Antibody mutations against ribosomal protein uL23

The target is large ribosomal subunit protein uL23.

Target sequence: MEIIIKPVLTEKMTALTDKQRKVAFIVAKEANKIEIKKAVEAMYGVNVLAVNTQRYQGTAKSRYTKAGVISGRTNSFKKAIVTLAEGDSIDFFSNI

Starting antibody Fv, with heavy (HC) and light (LC) chains each numbered sequentially: VH: EVQLVESGGGLVQPGGSLRLSCAASGFTLSDYIMHWVRQAPGKGLEWVAYILADVGSKSYADSVKGRFTISADTSKNTAYLQMNSLRAEDTAVYYCARQSIEPGMANVLDYWGQGTLVTVSS VL: DIQMTQSPSSLSASVGDRVTITCRASQSIFILLAWYQQKPGKAPKLLIYSASNLQSGVPSRFSGSRSGTDFTLTISSLQPEDFATYYCQQTLTARPTFGQGTKVEIK

This is the structural model for those sequences.
């Protein structure tokens, strides 16, 4: 199972990274906080103090057809916000 | 000194199997994400799979999913690629590579082995 | 998946020439790009990470730059040992994606 899929790099998340040492990732739906912490640490060379997760169920969609109602959902995903140790950072935007 | 040594390549018929080994020295393999990357003769680099042994995290390229299995034996500091149902298009030099844990080098492959040749031919 | 397109596929140049190789990402990858050098019969070797940072031991004639999704590897004065194929790799995601390579040949 791939645990860390990609970083979330929106204006909101960029602000959290700059001010609160928090970085967001899209992660596997089955991944737990311990696995996420270890994977982020191995991938980015940082120390992770905390992981907060939010599961997104996807958007329910319904269509009306002659045969009846077809119901479904858009893709679900899990988002993790990791809090980095003091002095650690992950830099997506600038050169050293 | 960081070293990666691949072995287990050879000639195999289509539908056959091989197991490649990547013996690591100079670092603890389970602390790093380890990759297999292949290169068909005269062609570019193609990522195959990775493992983070500490948590059992694995990922595969679509072209090999269901046929190849990446694994590690941390007591031997060695990663493996079990290749089943081999096809002619799997003919390549197979490299193992280590992902860096240095700040600013996320997802960068900082050390590579010298590769092992797999030839799939009738 | 993020596609990386290199150009040119090959080039010929003389010792002392300035050589420029381009890599374009199919979407924004920010500064997260690596360059590798591969000599015939050898494994790839990391040259540049984060678009412009030289790996330890890489000669200063190598440099990297970024403009949006376009990335450039420059060799300011080509040397005989720079005959190689060069690959870019996006480093935004854990699943690497490589460009198809640029072969540099000496005239």
């Amino acid at each position: 199972m791939e645990i860390i899929i990609k970083p979330v790099l929106t204006e909101k998340m960029t602000a959290l990274t700059d001010k609160q040492r928090k970085v967001a990732f899209i992660v596997a739906k089955e991944a737990n906080k311990i696995e996420i912490k270890k994977a982020v640490e191995a991938m980015y060379g940082v120390n992770v103090l905390a992981v907060n997760t939010q599961r997104y169920q996807g958007t329910a969609k319904s269509r009306y057809t002659k045969a009846g109602v077809i119901s479904g959902r858009t893709n679900s995903f899990k988002k993790a916000i990791v809090t980095l140790a003091e002095g650690d950072s992950i830099d997506f935007f600038s050169n050293i | 000194e960081v070293q990666l040594v691949e072995s287990g390549g050879g000639l195999v018929q289509p539908g056959g199997s091989l197991r490649l080994s990547c013996a690591a020295s100079g670092f603890t393999l389970s602390d790093y994400i380890m990759h297999w990357v292949r290169q068909a003769p005269g062609k570019g680099l193609e990522w195959v799979a990775y493992i983070l042994a500490d948590v059992g995290s694995k990922s595969y390229a679509d072209s090999v999913k269901g046929r190849f299995t990446i694994s590690a034996d941390t007591s031997k500091n060695t990663a493996y690629l079990q290749m089943n149902s081999l096809r002619a298009e799997d003919t390549a030099v197979y490299y193992c590579a280590r992902q860096s844990i240095e700040p600013g080098m996320a997802n960068v492959l900082d050390y590579w082995g010298q590769g092992t040749l797999v030839t799939v031919s009738s | 998946d993020i596609q990386m397109t290199q150009s040119p596929s090959s080039l010929s140049a003389s010792v002392g020439d300035r050589v420029t190789i381009t890599c374009r990402a199919s979407q924004s990858i920010f500064i997260l790009l690596a360059w590798y050098q591969q000599k015939p019969g050898k494994a790839p070797k990391l040259l540049i990470y984060s678009a412009s940072n030289l790996q330890s031991g890489v000669p200063s004639r190598f440099s990297g730059s970024r403009s949006g999704t376009d990335f450039t590897l420059t060799i300011s004065s080509l040397q005989p040992e720079d005959f190689a194929t060069y690959y870019c790799q996006q480093t935004l995601t854990a699943r690497p994606t490589f460009g198809q390579g640029t072969k540099v040949e000496i005239k």

Every structure here is computed, and every effect on binding is a prediction drawn from the modelled interface rather than a measurement.

Step 1 makes HC D54F and LC L32I, and predicted binding stays about the same. HC Asp54 in CDR-H2 gives up a salt bridge with target Lys38, and the new ring lies against that lysine instead. In CDR-L1, LC Ile32 meets target Phe92 as the leucine did. New contacts elsewhere, including one from HC Ile33 to target Ala42, bring no net gain. The starting antibody remains the working design.

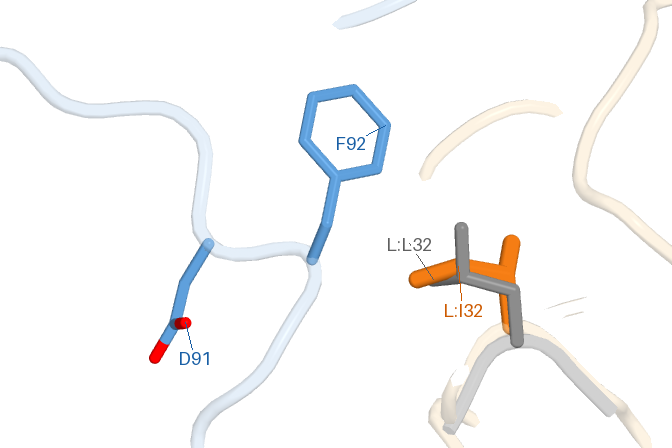
LC L32I near target Asp91 and Phe92, with the old side chain in gray, the new one in orange and target residues in blue. Throughout, dashed lines are the polar contacts of just the one model drawn; the text goes by what most predictions agree on, which may be fewer bonds.

With HC D54S/S100G in step 2, the modelled interaction is again essentially unchanged. HC Ser54 has no lasting contact to replace the salt bridge, and HC position 100 in CDR-H3 only grazes the target as serine or glycine. HC Gln99 gains a hydrogen bond to the backbone of target Met43, while HC Ile101 loses its contact with target Ala42. Neither mutation is kept.

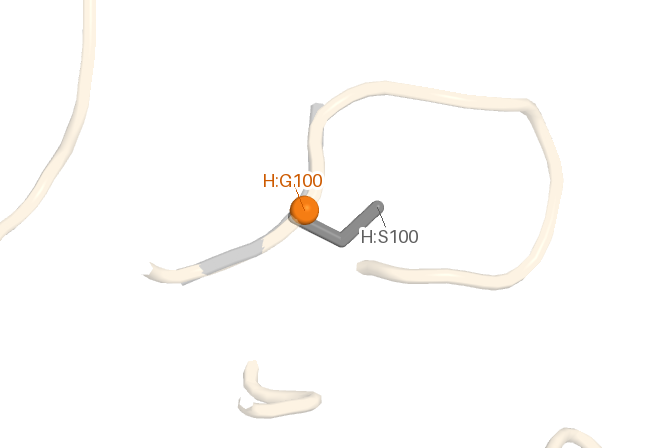
HC S100G, with no target residue close enough to be drawn.

Step 3, HC K58F/A106R, is predicted to diminish binding. Beforehand, HC Lys58 in CDR-H2 pairs its backbone with that of target Met1 and Glu2, and HC Ala106 in CDR-H3 rests against target Tyr44. The mutant cannot be placed reliably on the target, so there are no new contacts to read. A long, charged arginine may not fit where a methyl group sat, but either mutation could be responsible. Both are dropped.

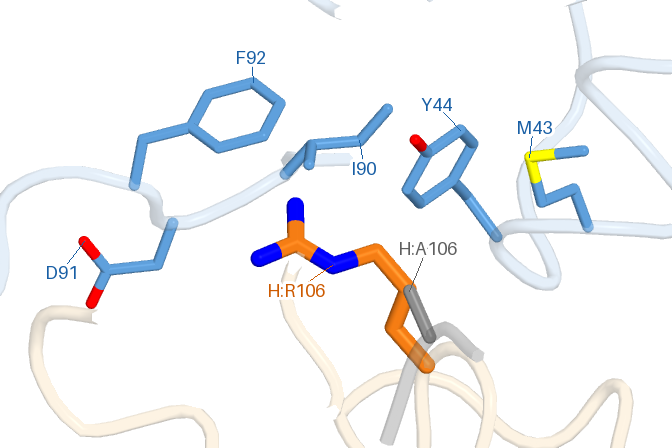
HC A106R near target Met43, Tyr44, Ile90, Asp91 and Phe92.

Step 4 tries HC D31N/D54S and leaves predicted binding where it was. HC position 31 in CDR-H1 only brushes target Ala42, with or without its charge. HC Ser54 again forfeits the salt bridge to target Lys38, which now looks dispensable, perhaps because water competes well for such exposed charges. The working design is unchanged.

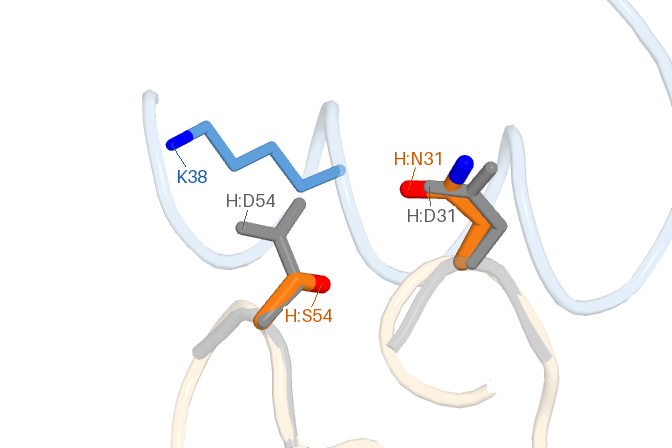
HC D31N/D54S near target Lys38.

Step 5 combines HC I101G with LC T93I, and the modelled interaction gets stronger. HC Ile101 had pressed against target Ala42, whereas glycine just skims Ala42 and Gly45. In CDR-L3, LC Thr93 had hardly reached target Ile5 and Lys6, but isoleucine settles against Lys6. Glycine may let CDR-H3 relax, or isoleucine may usefully cover the lysine's hydrocarbon stem; the pair does not tell us which. Both enter the working design.

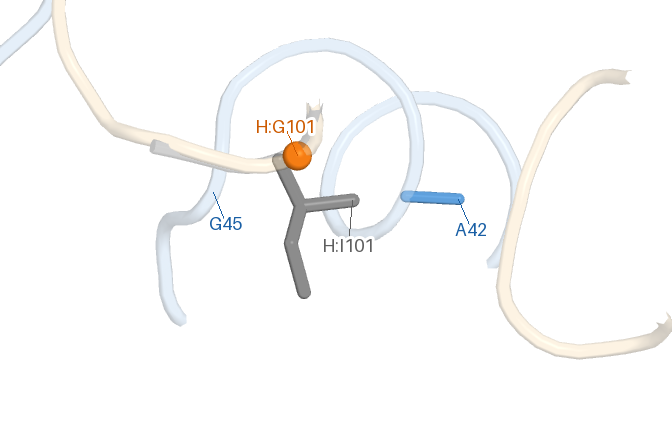
HC I101G near target Ala42 and Gly45.

In step 6, HC Q99N with LC I31T is predicted to diminish binding. HC position 99 in CDR-H3 stays at the fringe of target Met43. The clearer change is in CDR-L1, where LC Ile31 had covered target Phe92, Phe93 and Ser94, and threonine contacts Asn95 instead. A smaller, more polar side chain plausibly suits that aromatic patch less well. The pair is discarded.

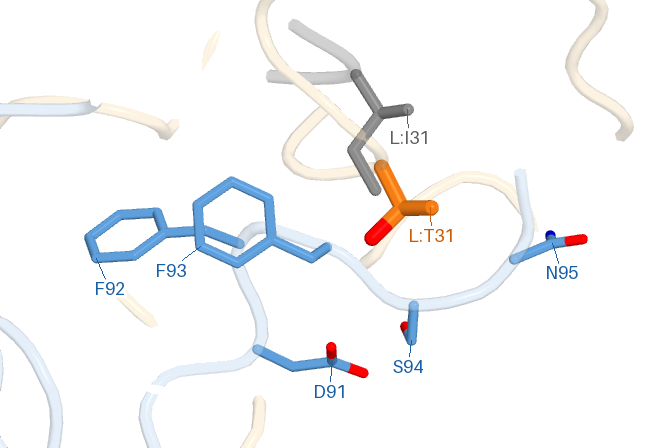
LC I31T near target Asp91, Phe92, Phe93, Ser94 and Asn95.

Under HC G101P/A106R in step 7, the modelled interaction gets much weaker. HC Gly101 had been skimming target Ala42 and Gly45, with HC Ala106 against target Tyr44, and now no dependable binding position emerges. Proline could stiffen the loop unhelpfully, but the arginine is shared with step 3, which also lost its placement. Neither mutation goes forward.

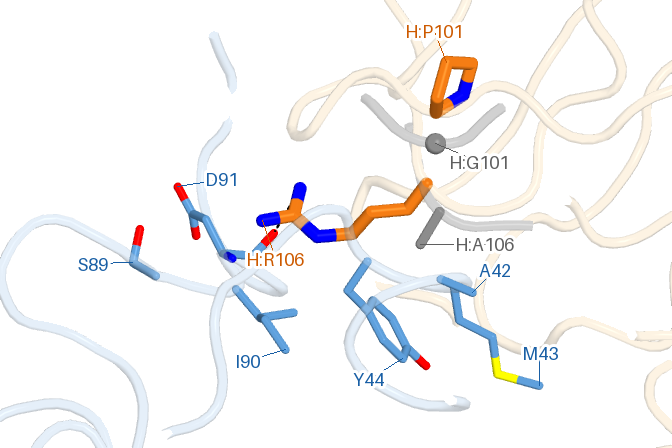
HC G101P/A106R near target Ala42, Met43, Tyr44, Ser89, Ile90 and Asp91.

Step 8 pairs HC G101P with LC I31T and is predicted to diminish binding. HC Pro101 lightly touches target Gly45, LC Thr31 keeps Ser94 but loses both target phenylalanines, and HC Ser59 loses its hydrogen bond to target Glu2. The complex can still be placed with this proline, which points toward HC Arg106 as the main disruption in step 7. LC I31T has now appeared in two weaker designs, though never alone. The working design stands.

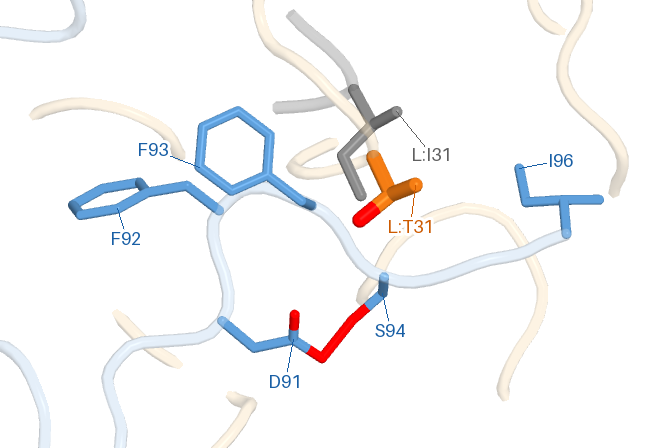
LC I31T near target Asp91, Phe92, Phe93, Ser94 and Ile96.

LC F30I, step 9, makes little difference to predicted binding. LC Phe30 in CDR-L1 lies against target Leu9 and Phe93; isoleucine keeps both and also reaches Phe92. This hydrophobic patch apparently does not require an aromatic partner here. The phenylalanine stays.

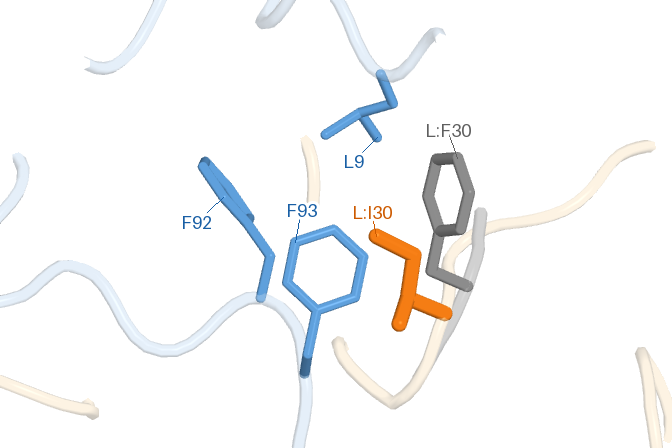
LC F30I near target Leu9, Phe92 and Phe93.

Step 10, HC L52F, is predicted to boost binding. HC Leu52 in CDR-H2 sits on Ala39 and Ala42 of a target helix, and phenylalanine keeps these while extending to Lys38. Alanines leave a low, nonpolar surface that a broad ring can probably cover more fully, along with the neighbouring lysine's stem. This mutation is made alone, so it earns the credit, and it joins the working design.

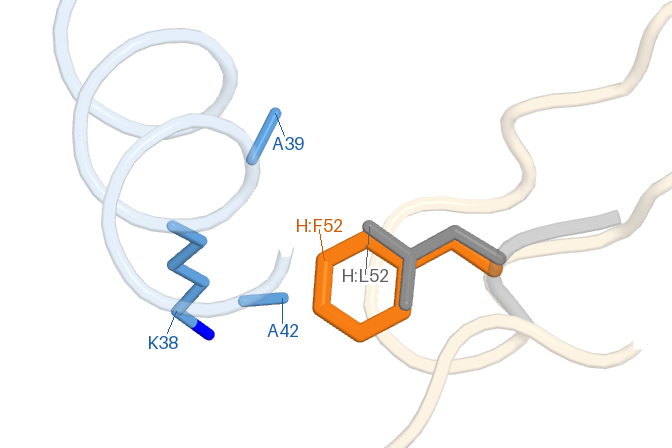
HC L52F near target Lys38, Ala39 and Ala42.

With HC V55I/S57L in step 11, the modelled interaction gets stronger. HC Ile55 retains the valine's contacts with target Glu35 and Lys38 but leaves Ile3. HC Leu57 stays against target Ile3, giving up the serine's hydrogen bond to the Met1 backbone.

The rest of CDR-H2 adjusts. HC Tyr50 now lies against target Glu2 and hydrogen bonds to it, while HC Lys58 and HC Ser59 lose some contact with Glu2 and HC Phe52 leaves target Ala39. Better nonpolar coverage or the newly engaged tyrosine could explain the gain. Both mutations are carried forward.

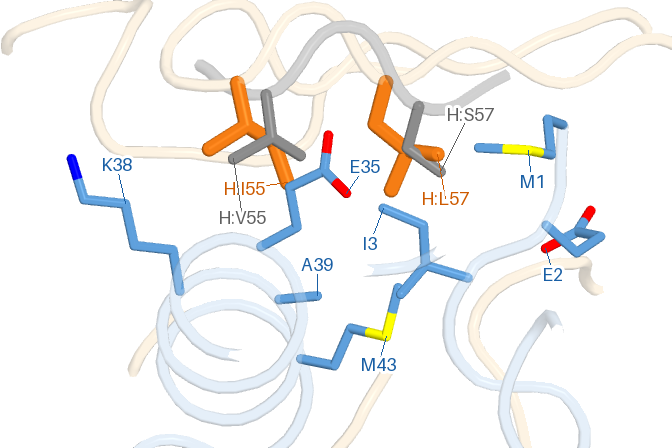
HC V55I/S57L near target Met1, Glu2, Ile3, Glu35, Lys38, Ala39 and Met43.

Step 12, HC S100W, is predicted to diminish binding sharply. Serine and tryptophan alike only graze target Ala42, so the contacts do not explain the result. Since glycine was tolerated here in step 2, one possibility is that the bulky ring crowds CDR-H3 itself. The serine is retained.

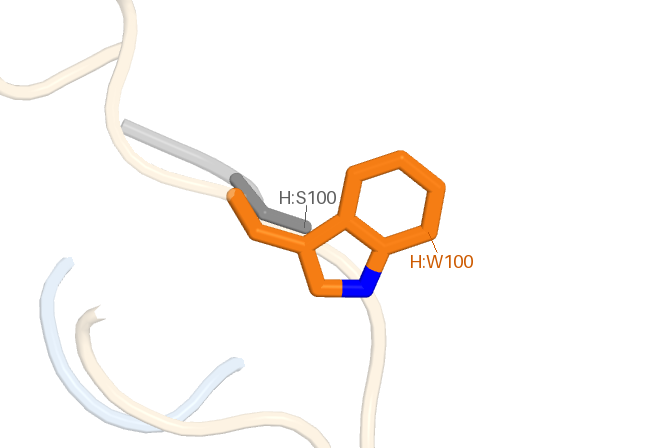
HC S100W, with no target residue close enough to be drawn.

HC Y50L in step 13 makes the modelled interaction much weaker. HC Tyr50 offered target Glu2 both a ring to lie against and a hydrogen bond. Leucine is shorter, lacks a hydroxyl and makes no consistent target contact. Reach and hydrogen bonding are lost together, so either may matter. The tyrosine stays.

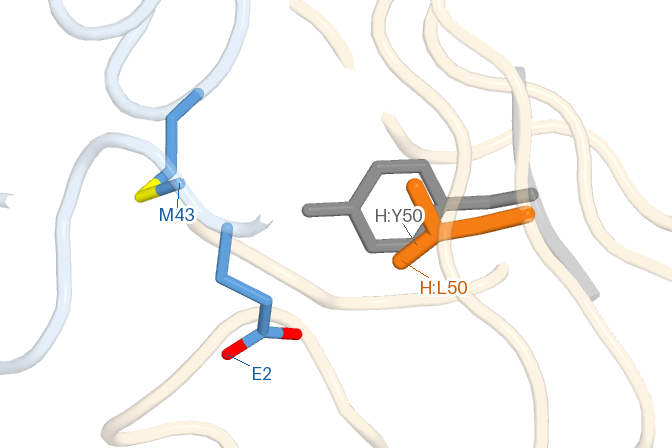
HC Y50L near target Glu2 and Met43.

For step 14, HC N107L, the prediction is much diminished binding. HC Asn107 in CDR-H3 has a backbone-to-backbone hydrogen bond with target Met43, which gives way to nonpolar contact from leucine. Other heavy-chain residues gain contact with target Glu2 and Gly45, but the light chain suffers: LC Phe30 leaves target Phe92, and backbone hydrogen bonds vanish between LC Ile31 and target Phe92 and between LC Leu92 and target Tyr44. The leucine seems to shift how the whole antibody sits, and it is rejected.

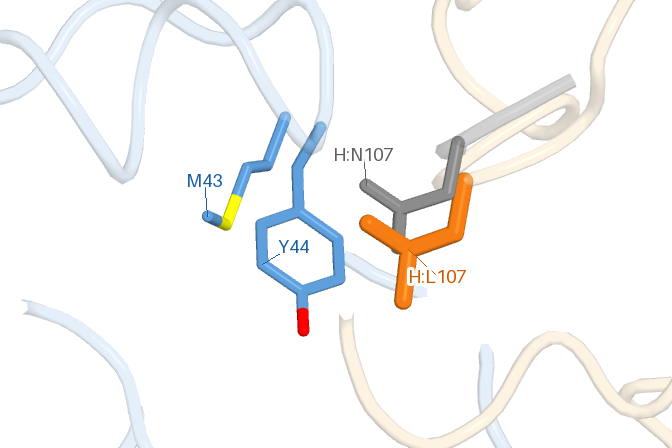
HC N107L near target Met43 and Tyr44.

Step 15 makes HC I33L, and the modelled interaction holds steady. Both isomers at this CDR-H1 position lie against target Ala42 and Met43, suggesting that the branching of the side chain matters little. The working design keeps isoleucine.

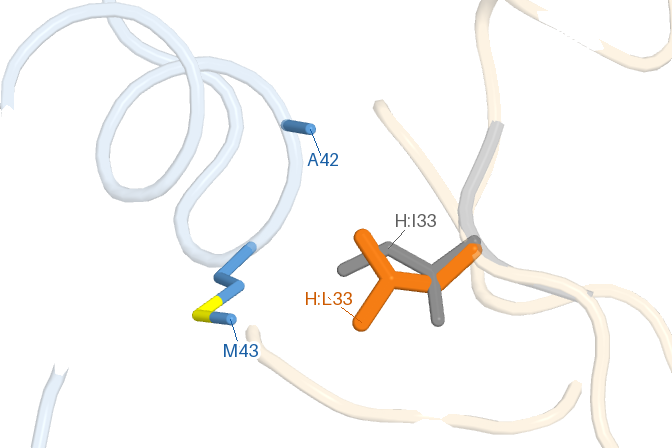
HC I33L near target Ala42 and Met43.

In step 16, HC F52L with LC F30G leaves predicted binding roughly level. HC Leu52 keeps target Ala42 but loses Lys38. LC Gly30 loses target Leu9 and only brushes Phe92 and Phe93, and LC Ile31 no longer rests against Phe92. The contacts do not explain why these losses cost so little. The advantage of HC Phe52 in step 10 may depend on its surroundings, or the glycine may compensate. Neither mutation is adopted.

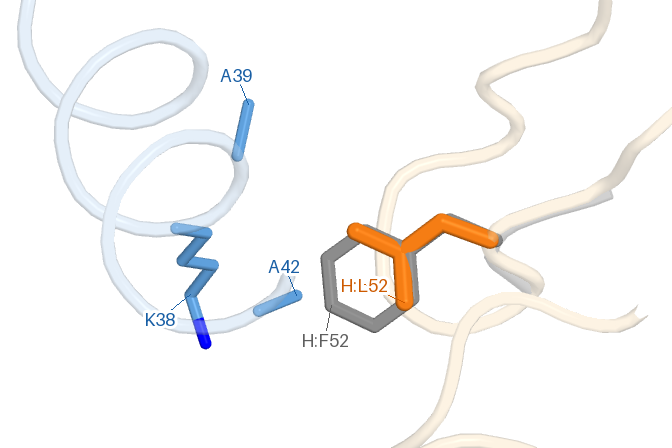
HC F52L near target Lys38, Ala39 and Ala42.

Step 17, HC F52K, is predicted to diminish binding greatly. Lysine keeps the ring's contact with target Ala42 but loses Lys38. HC Asp54 loses its salt bridge and HC Tyr50 lets go of target Glu2, although HC Leu57 and HC Lys58 pick up contact with Glu2. Leucine also reached only Ala42 in step 16 without such a penalty, so the likely problem is a positive charge on a nonpolar surface beside target Lys38. The phenylalanine remains.

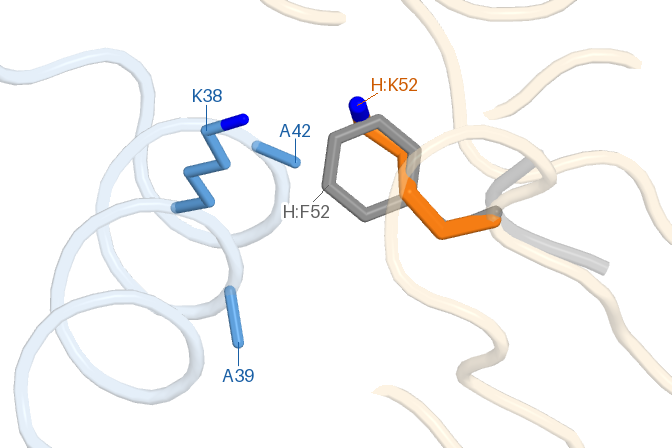
HC F52K near target Lys38, Ala39 and Ala42.

The best design overall is the one from step 11, carrying HC L52F/V55I/S57L/I101G and LC T93I. Its modelled interaction is much stronger than that of the starting antibody, and its interface is predicted with confidence.

Final sequence: VH: EVQLVESGGGLVQPGGSLRLSCAASGFTLSDYIMHWVRQAPGKGLEWVAYIFADIGLKSYADSVKGRFTISADTSKNTAYLQMNSLRAEDTAVYYCARQSGEPGMANVLDYWGQGTLVTVSS VL: DIQMTQSPSSLSASVGDRVTITCRASQSIFILLAWYQQKPGKAPKLLIYSASNLQSGVPSRFSGSRSGTDFTLTISSLQPEDFATYYCQQTLIARPTFGQGTKVEIK

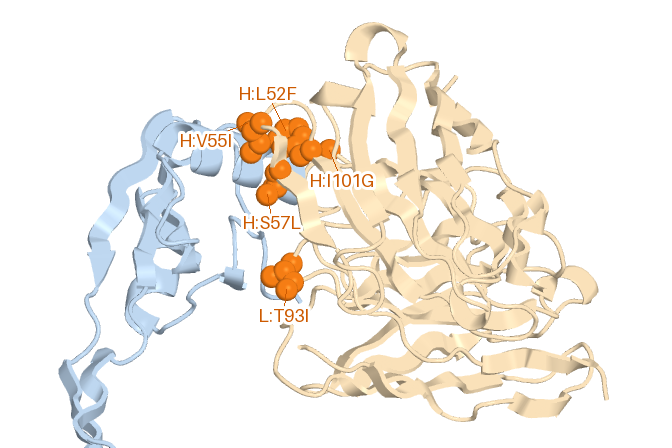
The whole final complex, with the target in pale blue, the antibody in pale orange and side chains that differ from the start as orange spheres.

Against this target, the predictions favor nonpolar cover for the helix running from Glu35 to Tyr44. That means phenylalanine or possibly leucine at HC 52, isoleucine or leucine at HC 33, and isoleucine at HC 55, adopted together with HC Leu57 against target Ile3. Around target Phe92 and Phe93 they favor hydrophobic CDR-L1 residues, particularly LC Ile31, while LC 30 is permissive. HC Gly101 and LC Ile93 are favored as a pair, although the latter's contact with target Lys6 does not persist in the final model.

Among polar residues, the predictions favor HC Tyr50 for target Glu2 and HC Asn107 for its backbone bond with target Met43, whereas the salt bridge from HC Asp54 appears optional. They also favor keeping HC 100 and HC 106 small. The choices to avoid are lysine at HC 52, tryptophan at HC 100 and leucine at HC 50 or HC 107, and, on evidence from paired mutations only, arginine at HC 106, proline at HC 101 and threonine at LC 31.